# Designing a minibinder against a Taylorbacteria response regulator

The target is a two-component system response regulator from Candidatus Taylorbacteria, possibly a single domain of the full protein. Its site combines a hydrophobic patch formed by helices and strands with neighbouring loops of mixed polar and nonpolar character.

Target sequence: MRYNTNTMNDKALAGIKMVWVEDDKFLANMVGKRMTETGAELVQVVDGAKAFDVVKATQPQVVVLDLLMPNVDGFEILRKIKSNEDTKHIPVIVLSNLGQKSEVDRAKELGAEKFIIKATVGLDQIVPEIVHALKKN

Starting binder, 81 residues in three helices with connecting loops: MKLTKEEKKEVKKIIKKGLKALKKLKKNPKLASEISVGLQAYIGEETGEPPGYFNLDDLSEEDRKEFKKRAKDFKEFIEKQ

A model of the two together, with the target as the first chain:
Amino acid sequence: MRYNTNTMNDKALAGIKMVWVEDDKFLANMVGKRMTETGAELVQVVDGAKAFDVVKATQPQVVVLDLLMPNVDGFEILRKIKSNEDTKHIPVIVLSNLGQKSEVDRAKELGAEKFIIKATVGLDQIVPEIVHALKKN
Amino acid sequence: MKLTKEEKKEVKKIIKKGLKALKKLKKNPKLASEISVGLQAYIGEETGEPPGYFNLDDLSEEDRKEFKKRAKDFKEFIEKQ
């Protein structure tokens, strides 16, 4: 319970610029509302085909990347971020509906900072991982 | 949003079925995305405490309708499996 007692102030991500890639507009809207409470400067990408270009242009301190997108392979976005000199230093937290070992192993191999199962984990558990990634880097 | 013991059991069963369905949908990312959001909405509708992506008090009337629709569609999908 370390995050809940020490880092759950209303400004846990104050001044942090981040890109959140999520194709479901309804979920993206809800994430935006909840992330405003953290103080984050959030750039949301609902069109996954544009995700890498937005990350490169934005130069965020962290990327949250949903692997489940129609028409775009989320692993390819991760690979692009981690293979480009201008963006490879940016920690990427990967969200997936499933934590199959092959997906976890592949995300790790491509350089993901963390792998989280989206369907049962909320922002209360994701925000601490973002904070941790920022402190580690 | 008070559930009986039997209703809590049924909700847990539907959630487990949803997670199992998501494991089988990795090659259908559009449907997997819809089921994932629907699962979150279903949990929120049945328990009053959705996973942390949603704050039910902040939903507009339009968002509330969509939330309920996603929960209903998810339940119907799982019940036909």
């Amino acid at each position: 319970m370390r995050y809940n007692t020490n880092t759950m102030n209303d400004k846990a991500l104050a001044g942090i610029k981040m890109v959140w890639v999520e194709d479901d507009k309804f979920l993206a809207n809800m994430v935006g509302k909840r992330m405003t409470e953290t103080g984050a400067e959030l750039v949301q990408v609902v069109d996954g085909a544009k995700a890498f270009d937005v990350v490169k242009a934005t130069q965020p301190q962290v990327v949250v990347l949903d692997l489940l997108m129609p028409n775009v392979d989320g692993f390819e976005i991760l690979r692009k971020i981690k293979s480009n000199e201008d963006t490879k230093h940016i920690p990427v937290i990967v969200l997936s509906n499933l934590g199959q070992k092959s997906e976890v192993d592949r995300a790790k191999e491509l350089g993901a900072e963390k792998f989280i199962i989206k369907a049962t984990v909320g922002l209360d558990q994701i925000v601490p991982e973002i904070v941790h990634a920022l402190k580690k880097n | 949003m008070k559930l009986t013991k039997e209703e809590k059991k049924e909700v847990k069963k539907i959630i487990k079925k949803g997670l199992k369905a998501l494991k089988k949908l990795k090659k259908n990312p559009k449907l997997a995305s819809e089921i994932s959001v629907g699962l979150q909405a279903y949990i929120g509708e049945e328990t009053g405490e959705p996973p942390g992506y949603f704050n039910l008090d902040d939903l507009s009337e339009e968002d509330r309708k969509e939330f309920k629709k996603r929960a209903k569609d998810f339940k119907e999908f799982i019940e036909k499996q």

All structures and outcomes here come from a predictive model, not measurement, and real binding may differ. Each design edits the working design, the best binder so far, and is compared with it.

## Design 1: Q40->M/Y53->W

Binder Q40, in helix 2, only grazes target L27, K118 and A119. Loop residue Y53 sits among target W20, L27, V31, L95, K118, L123 and I126. Predicted recognition of the target is greatly improved, and this becomes the working design.

M40 packs against target K118 and A119. W53 keeps the tyrosine's contacts, adds target G122 and hydrogen bonds to the backbone of target V121. Both side chains plausibly suit this largely nonpolar surface better, though the pair leaves their shares unresolved.

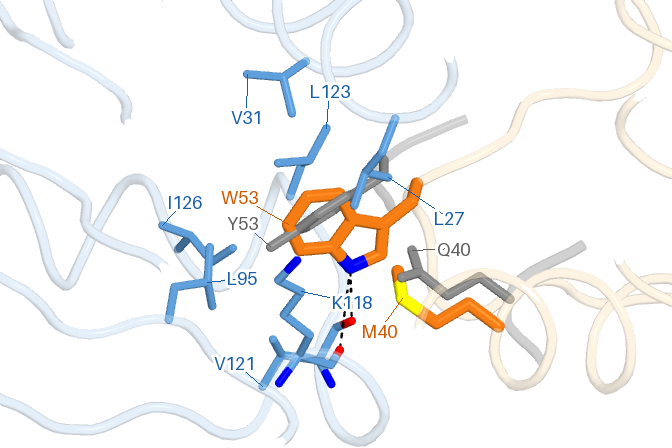
Q40->M/Y53->W near target L27, K118, V121 and L123, with old side chains gray, new ones orange and target residues blue. Throughout, dashed lines are the polar contacts of just the one model drawn; the description keeps to bonds found in a majority of the models.

## Design 2: L19->N/S36->R

Binder L19, in helix 1, packs on target N97 and I117, while S36, in helix 2, hydrogen bonds to target N97. The pair is predicted to be strongly affinity-reducing and is dropped.

N19 trades those partners for target L98. R36 forms salt bridges with target E22, D23 and D66, but lies near the positive target K118. Lost hydrophobic packing, or the cost of accommodating a bulky charge, may outweigh the salt bridges.

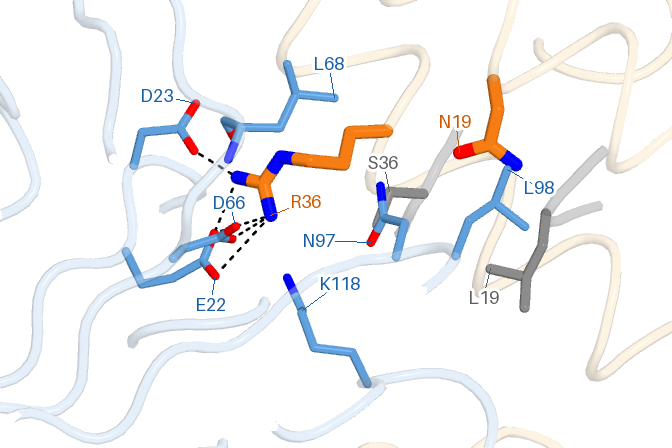
L19->N/S36->R with target E22, D23, D66, N97, L98 and K118.

## Design 3: W53->Y

Binder W53 fills the hydrophobic pocket and bonds to the target V121 backbone. Restoring tyrosine is expected to reduce affinity, so tryptophan stays.

Y53 retains target L27, V31, L123 and I126 but loses W20, L95, K118, G122 and the hydrogen bond. With M40 unchanged, this isolates a benefit of tryptophan, probably from its larger ring and hydrogen-bonding NH.

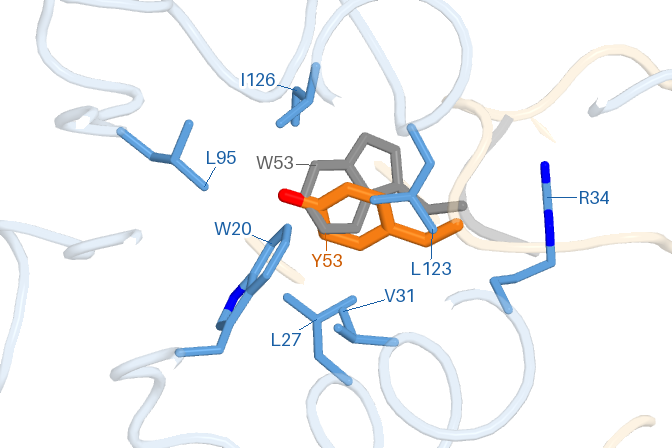
W53->Y with target W20, L27, V31, L95, L123 and I126.

## Design 4: I15->N/F67->I

Binder I15, in helix 1, rests on target A119 and T120, and F67, in helix 3, brushes target F26. Modelled binding shows a large loss relative to the working design, which stands.

I67 packs on target F26, but N15 makes only glancing contact, and binder L19, L22 and A32 each lose a partner. A polar residue may loosen helix 1, although the phenylalanine's loss could matter too.

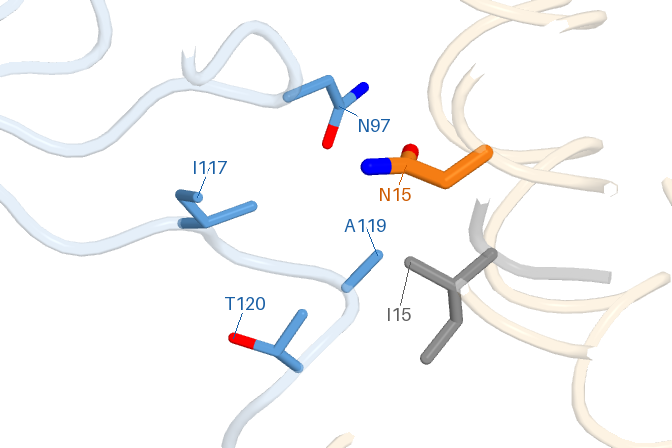
I15->N with target N97, I117, A119 and T120.

## Design 5: E66->I/R70->V

Binder E66 and R70, both in helix 3, lie against target F26, and R70 forms a salt bridge with target D24. The variant is predicted to lose much of its affinity and is discarded.

No reliable bound arrangement emerges, so new contacts cannot be read. Losing the salt bridge is one possible cause, and placing beta-branched residues in a helix is another.

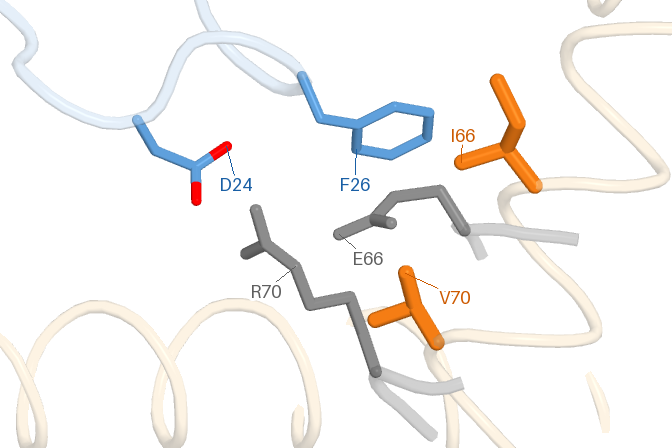
E66->I/R70->V with target D24 and F26.

## Design 6: K30->W/P51->S

Binder K30, in helix 2, just reaches target P70, and loop residue P51 shares a backbone hydrogen bond with target G122. Against the working design, the variant is expected to bind far more weakly, and it is set aside.

The binder cannot be placed with confidence. Tryptophan may crowd the interface edge, or serine may unsettle the loop carrying W53, but neither edit is tested alone.

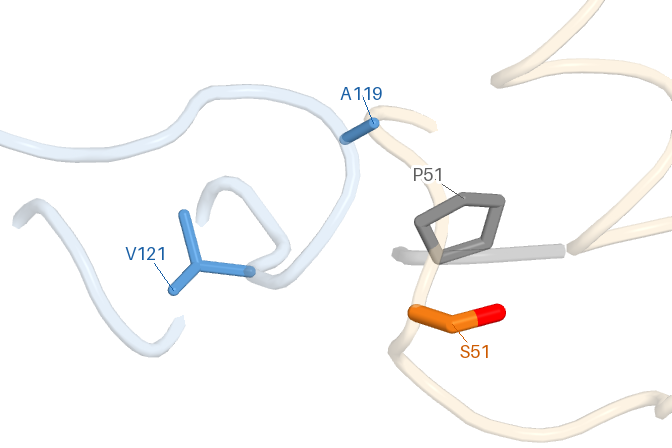
P51->S with target A119 and V121.

## Design 7: L39->I

Binder L39, in helix 2, packs on target A119. Predicted recognition is about equal to that of the working design, which keeps leucine.

I39 has no persistent target contact, and binder L19 slips off target I117. These losses appear to cost little here.

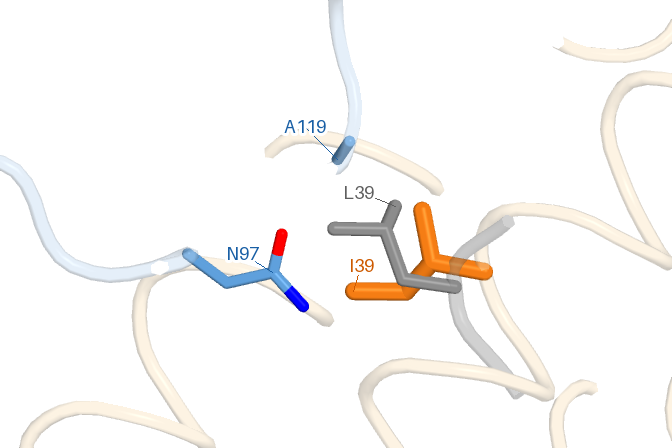
L39->I with target N97 and A119.

## Design 8: E46->K/W53->F

Binder E46, in helix 2, makes no lasting target contact, whereas W53 occupies the pocket. The pair is predicted to be affinity-reducing and is not kept.

K46 also stays clear of the target. F53 touches target W20, V31, L123 and I126 and gains a backbone bond to target R34, but loses target L27, L95, K118, G122 and the V121 bond. The smaller ring is the likelier cause, consistent with design 3.

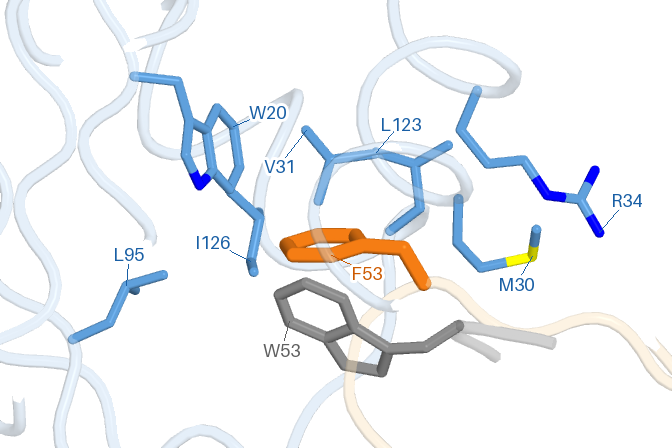
W53->F with target W20, V31, R34, L95, L123 and I126.

## Design 9: S36->G/L59->F

Binder S36 hydrogen bonds to target N97, and loop residue L59 packs on target M30. These edits are expected to leave affinity about unchanged, and neither is adopted.

G36 barely reaches target N97, while F59 still covers target M30. The serine's hydrogen bond seems dispensable, unless phenylalanine offsets its loss.

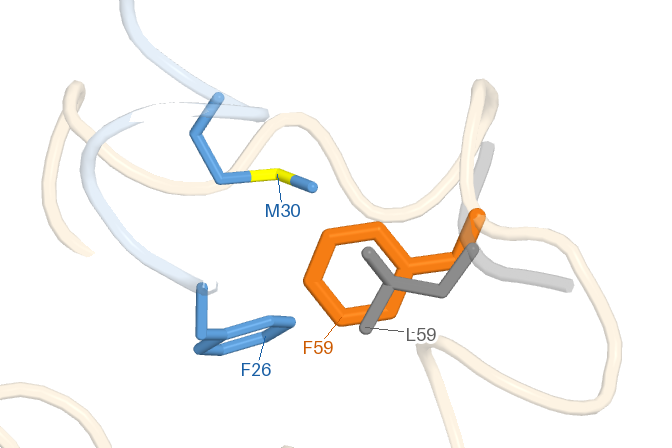
L59->F with target F26 and M30.

## Design 10: P51->A

Binder P51 lies just ahead of W53, its backbone bonded to target G122. Modelled binding shows a gain, and the variant becomes the working design.

A51 only skims target V121 and G122, and binder M40 picks up target L27. The contacts do not clearly explain the gain; removing proline's constraint may let the loop settle better.

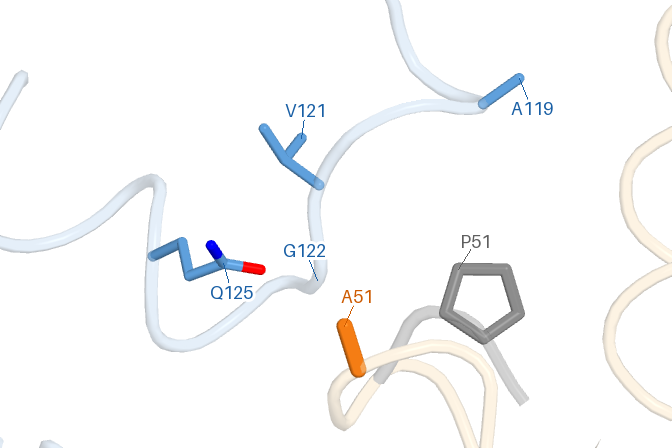
P51->A with target A119, V121, G122 and Q125.

## Design 11: N55->D

Binder loop residue N55 has no steady partner on the target. The variant is predicted to keep about the same affinity, and asparagine remains.

D55 finds no partner either, which probably explains why the added charge matters little.

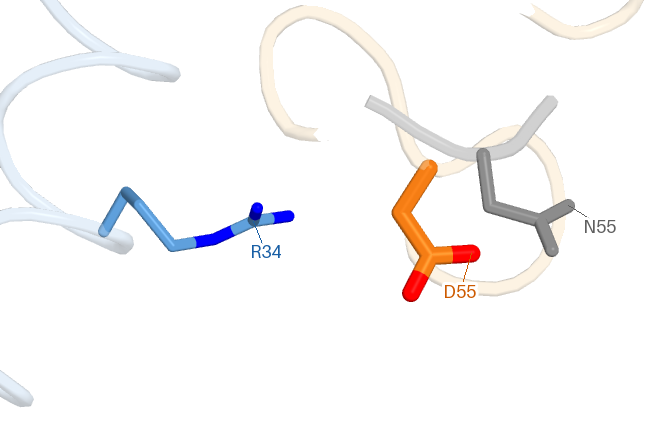
N55->D with target R34.

## Design 12: K20->L/S36->L

Binder K20, in helix 1, grazes target Q100, and S36 bonds to target N97. The variant is expected to bind much more weakly than the working design and is dropped.

L20 makes no stable contact, while L36 packs on target N97, K118 and A119. The binder shifts, pulling its L19 off target N97 and I117. Alongside the arginine and glycine variants, this suggests that position 36 has little room, though each came with another edit.

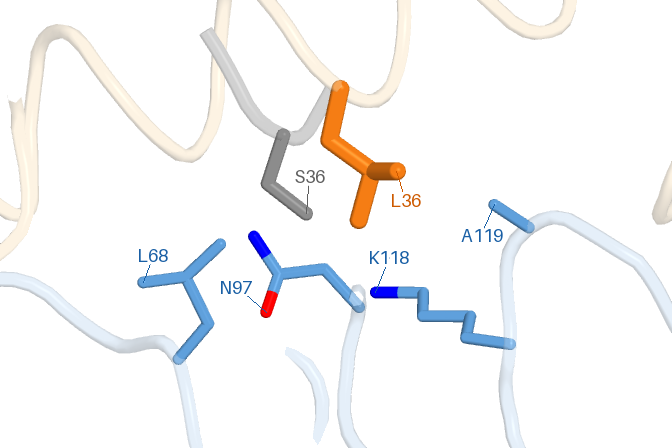
S36->L with target L68, N97, K118 and A119.

## Design 13: L19->D

Binder L19 packs on target N97, I117 and A119. Predicted recognition is far poorer, so leucine stays.

D19 gives up that packing for a hydrogen bond to target Q100. This lone edit points to a need for a hydrophobic side chain here, which also fits the asparagine of design 2.

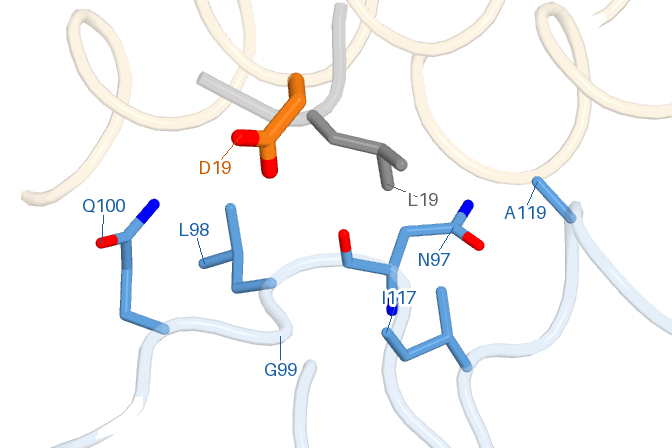
L19->D with target N97, Q100, I117 and A119.

## Design 14: L59->M/R70->I

Binder L59 packs on target F26 and M30, and R70 pairs with target D24. The edits are predicted to be strongly affinity-reducing and are not carried forward.

No dependable placement is found. Position 59 accepted phenylalanine, while both designs replacing R70 lose a defined complex, so the arginine is the stronger suspect, though never edited alone.

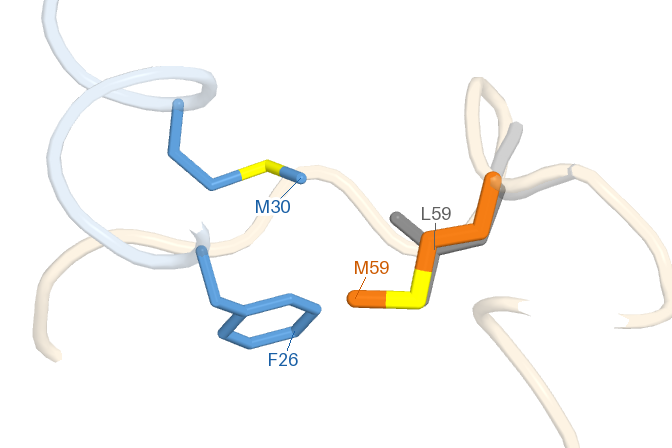
L59->M with target F26 and M30, the variant overlaid on the earlier design's pose.

## Design 15: L22->I/K23->S

In binder helix 1, L22 packs on target L68 and N97, and K23 on target Q100. Incorporating these edits is expected to boost affinity, and both enter the working design.

I22 packs on target N97 and L98, and S23 hydrogen bonds to target E103. A branched hydrophobe beside a short polar residue may better match this mixed surface, but their contributions cannot be separated.

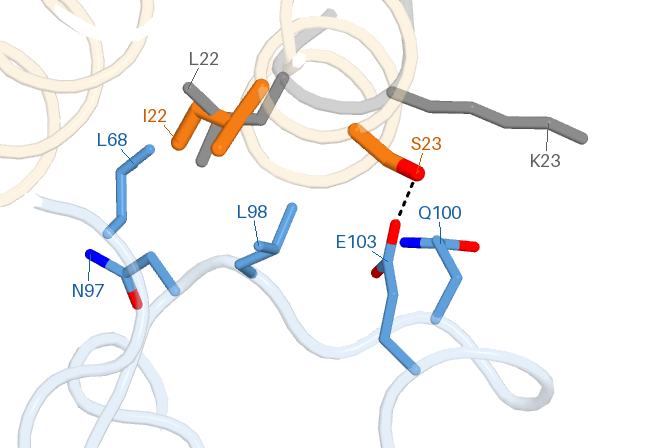
L22->I/K23->S with target L68, N97, L98, Q100 and E103.

## Design 16: L31->K

Binder L31, in helix 2, has no regular contact with the target. Modelled binding is roughly at parity with the working design, which is retained.

K31 likewise stays off the target, so the charge probably has little to act on.

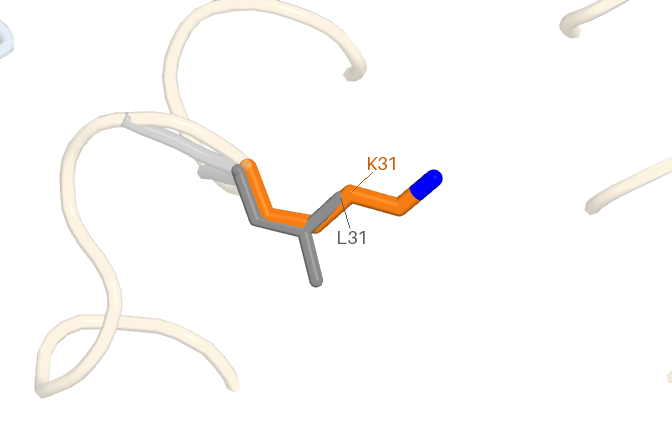
L31->K, with no target residue near enough to draw.

## Design 17: A51->F

Binder A51 lightly touches target G122. The variant is predicted to hold about the same affinity, and alanine stays.

F51 packs on target T120 without evident benefit. Small size therefore seems unlikely to explain alanine's advantage over proline.

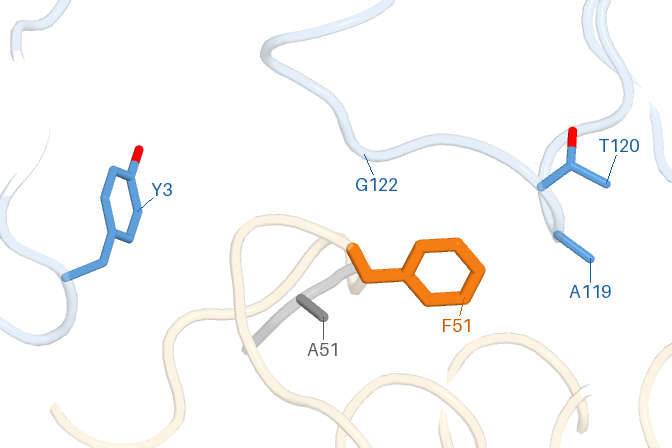
A51->F with target Y3, A119, T120 and G122.

## Design 18: I15->V/N55->D

Binder I15 now only brushes target A119, and N55 has no lasting contact. The variant and the working design are expected to bind about equally, so nothing changes.

V15 keeps the light touch, and D55 just reaches target M30. Valine preserves the nonpolar character that asparagine removed in design 4, which may be all position 15 needs.

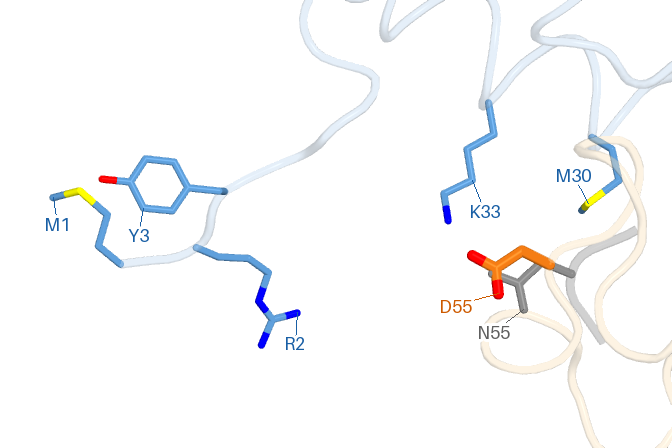
N55->D with target M30 and K33.

## Design 19: D63->G

Binder D63, in helix 3, packs on target F26. The edit is predicted to be about affinity-neutral and is not adopted.

G63 hardly meets target F26 and binder F67 loses it too, while binder D58 gains target K33. This part of the packing appears to contribute little.

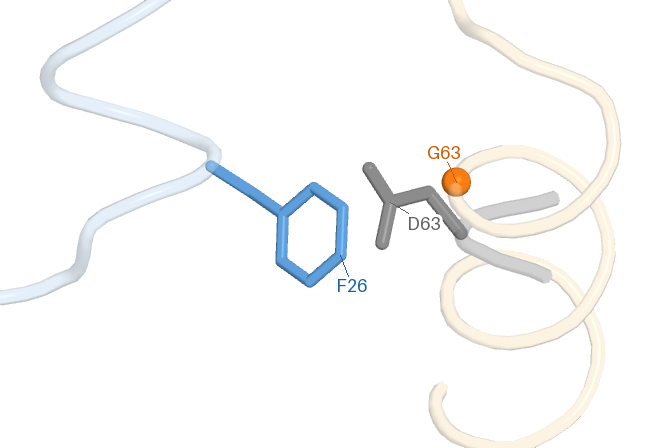
D63->G with target F26.

## The final design

The best design overall is design 15, carrying L22->I/K23->S/Q40->M/P51->A/Y53->W. Its modelled interface is confident, and it is predicted to bind far better than the starting binder.

Final sequence: MKLTKEEKKEVKKIIKKGLKAISKLKKNPKLASEISVGLMAYIGEETGEPAGWFNLDDLSEEDRKEFKKRAKDFKEFIEKQ

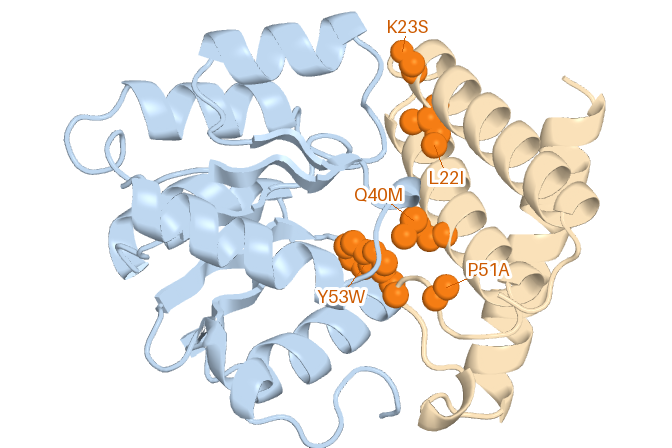
The whole final complex, with the target pale blue, the binder pale orange and side chains that differ from the start as orange spheres.

## What this target wants

The predictions favor tryptophan at binder position 53, filling the pocket of target L27, V31, L95, L123 and I126 and bonding to the V121 backbone. They also favor a hydrophobic leucine at 19 against target N97 and I117 and, less certainly, R70 paired with target D24.

Around these anchors, the best model has binder M40 on target K118 and A119, F54 and L59 on target M30, I22 on target N97 and L98, and S23 bonded to target E103. Alanine or phenylalanine is preferred to proline at binder position 51, while 31, 55 and 63 tolerate the edits tried.

The predictions disfavor smaller rings at 53 and polar residues at 19. Paired edits also caution against bulk at 36, a polar residue at 15 and replacing R70. New salt bridges or hydrogen bonds do not appear to compensate for lost hydrophobic packing at the anchors.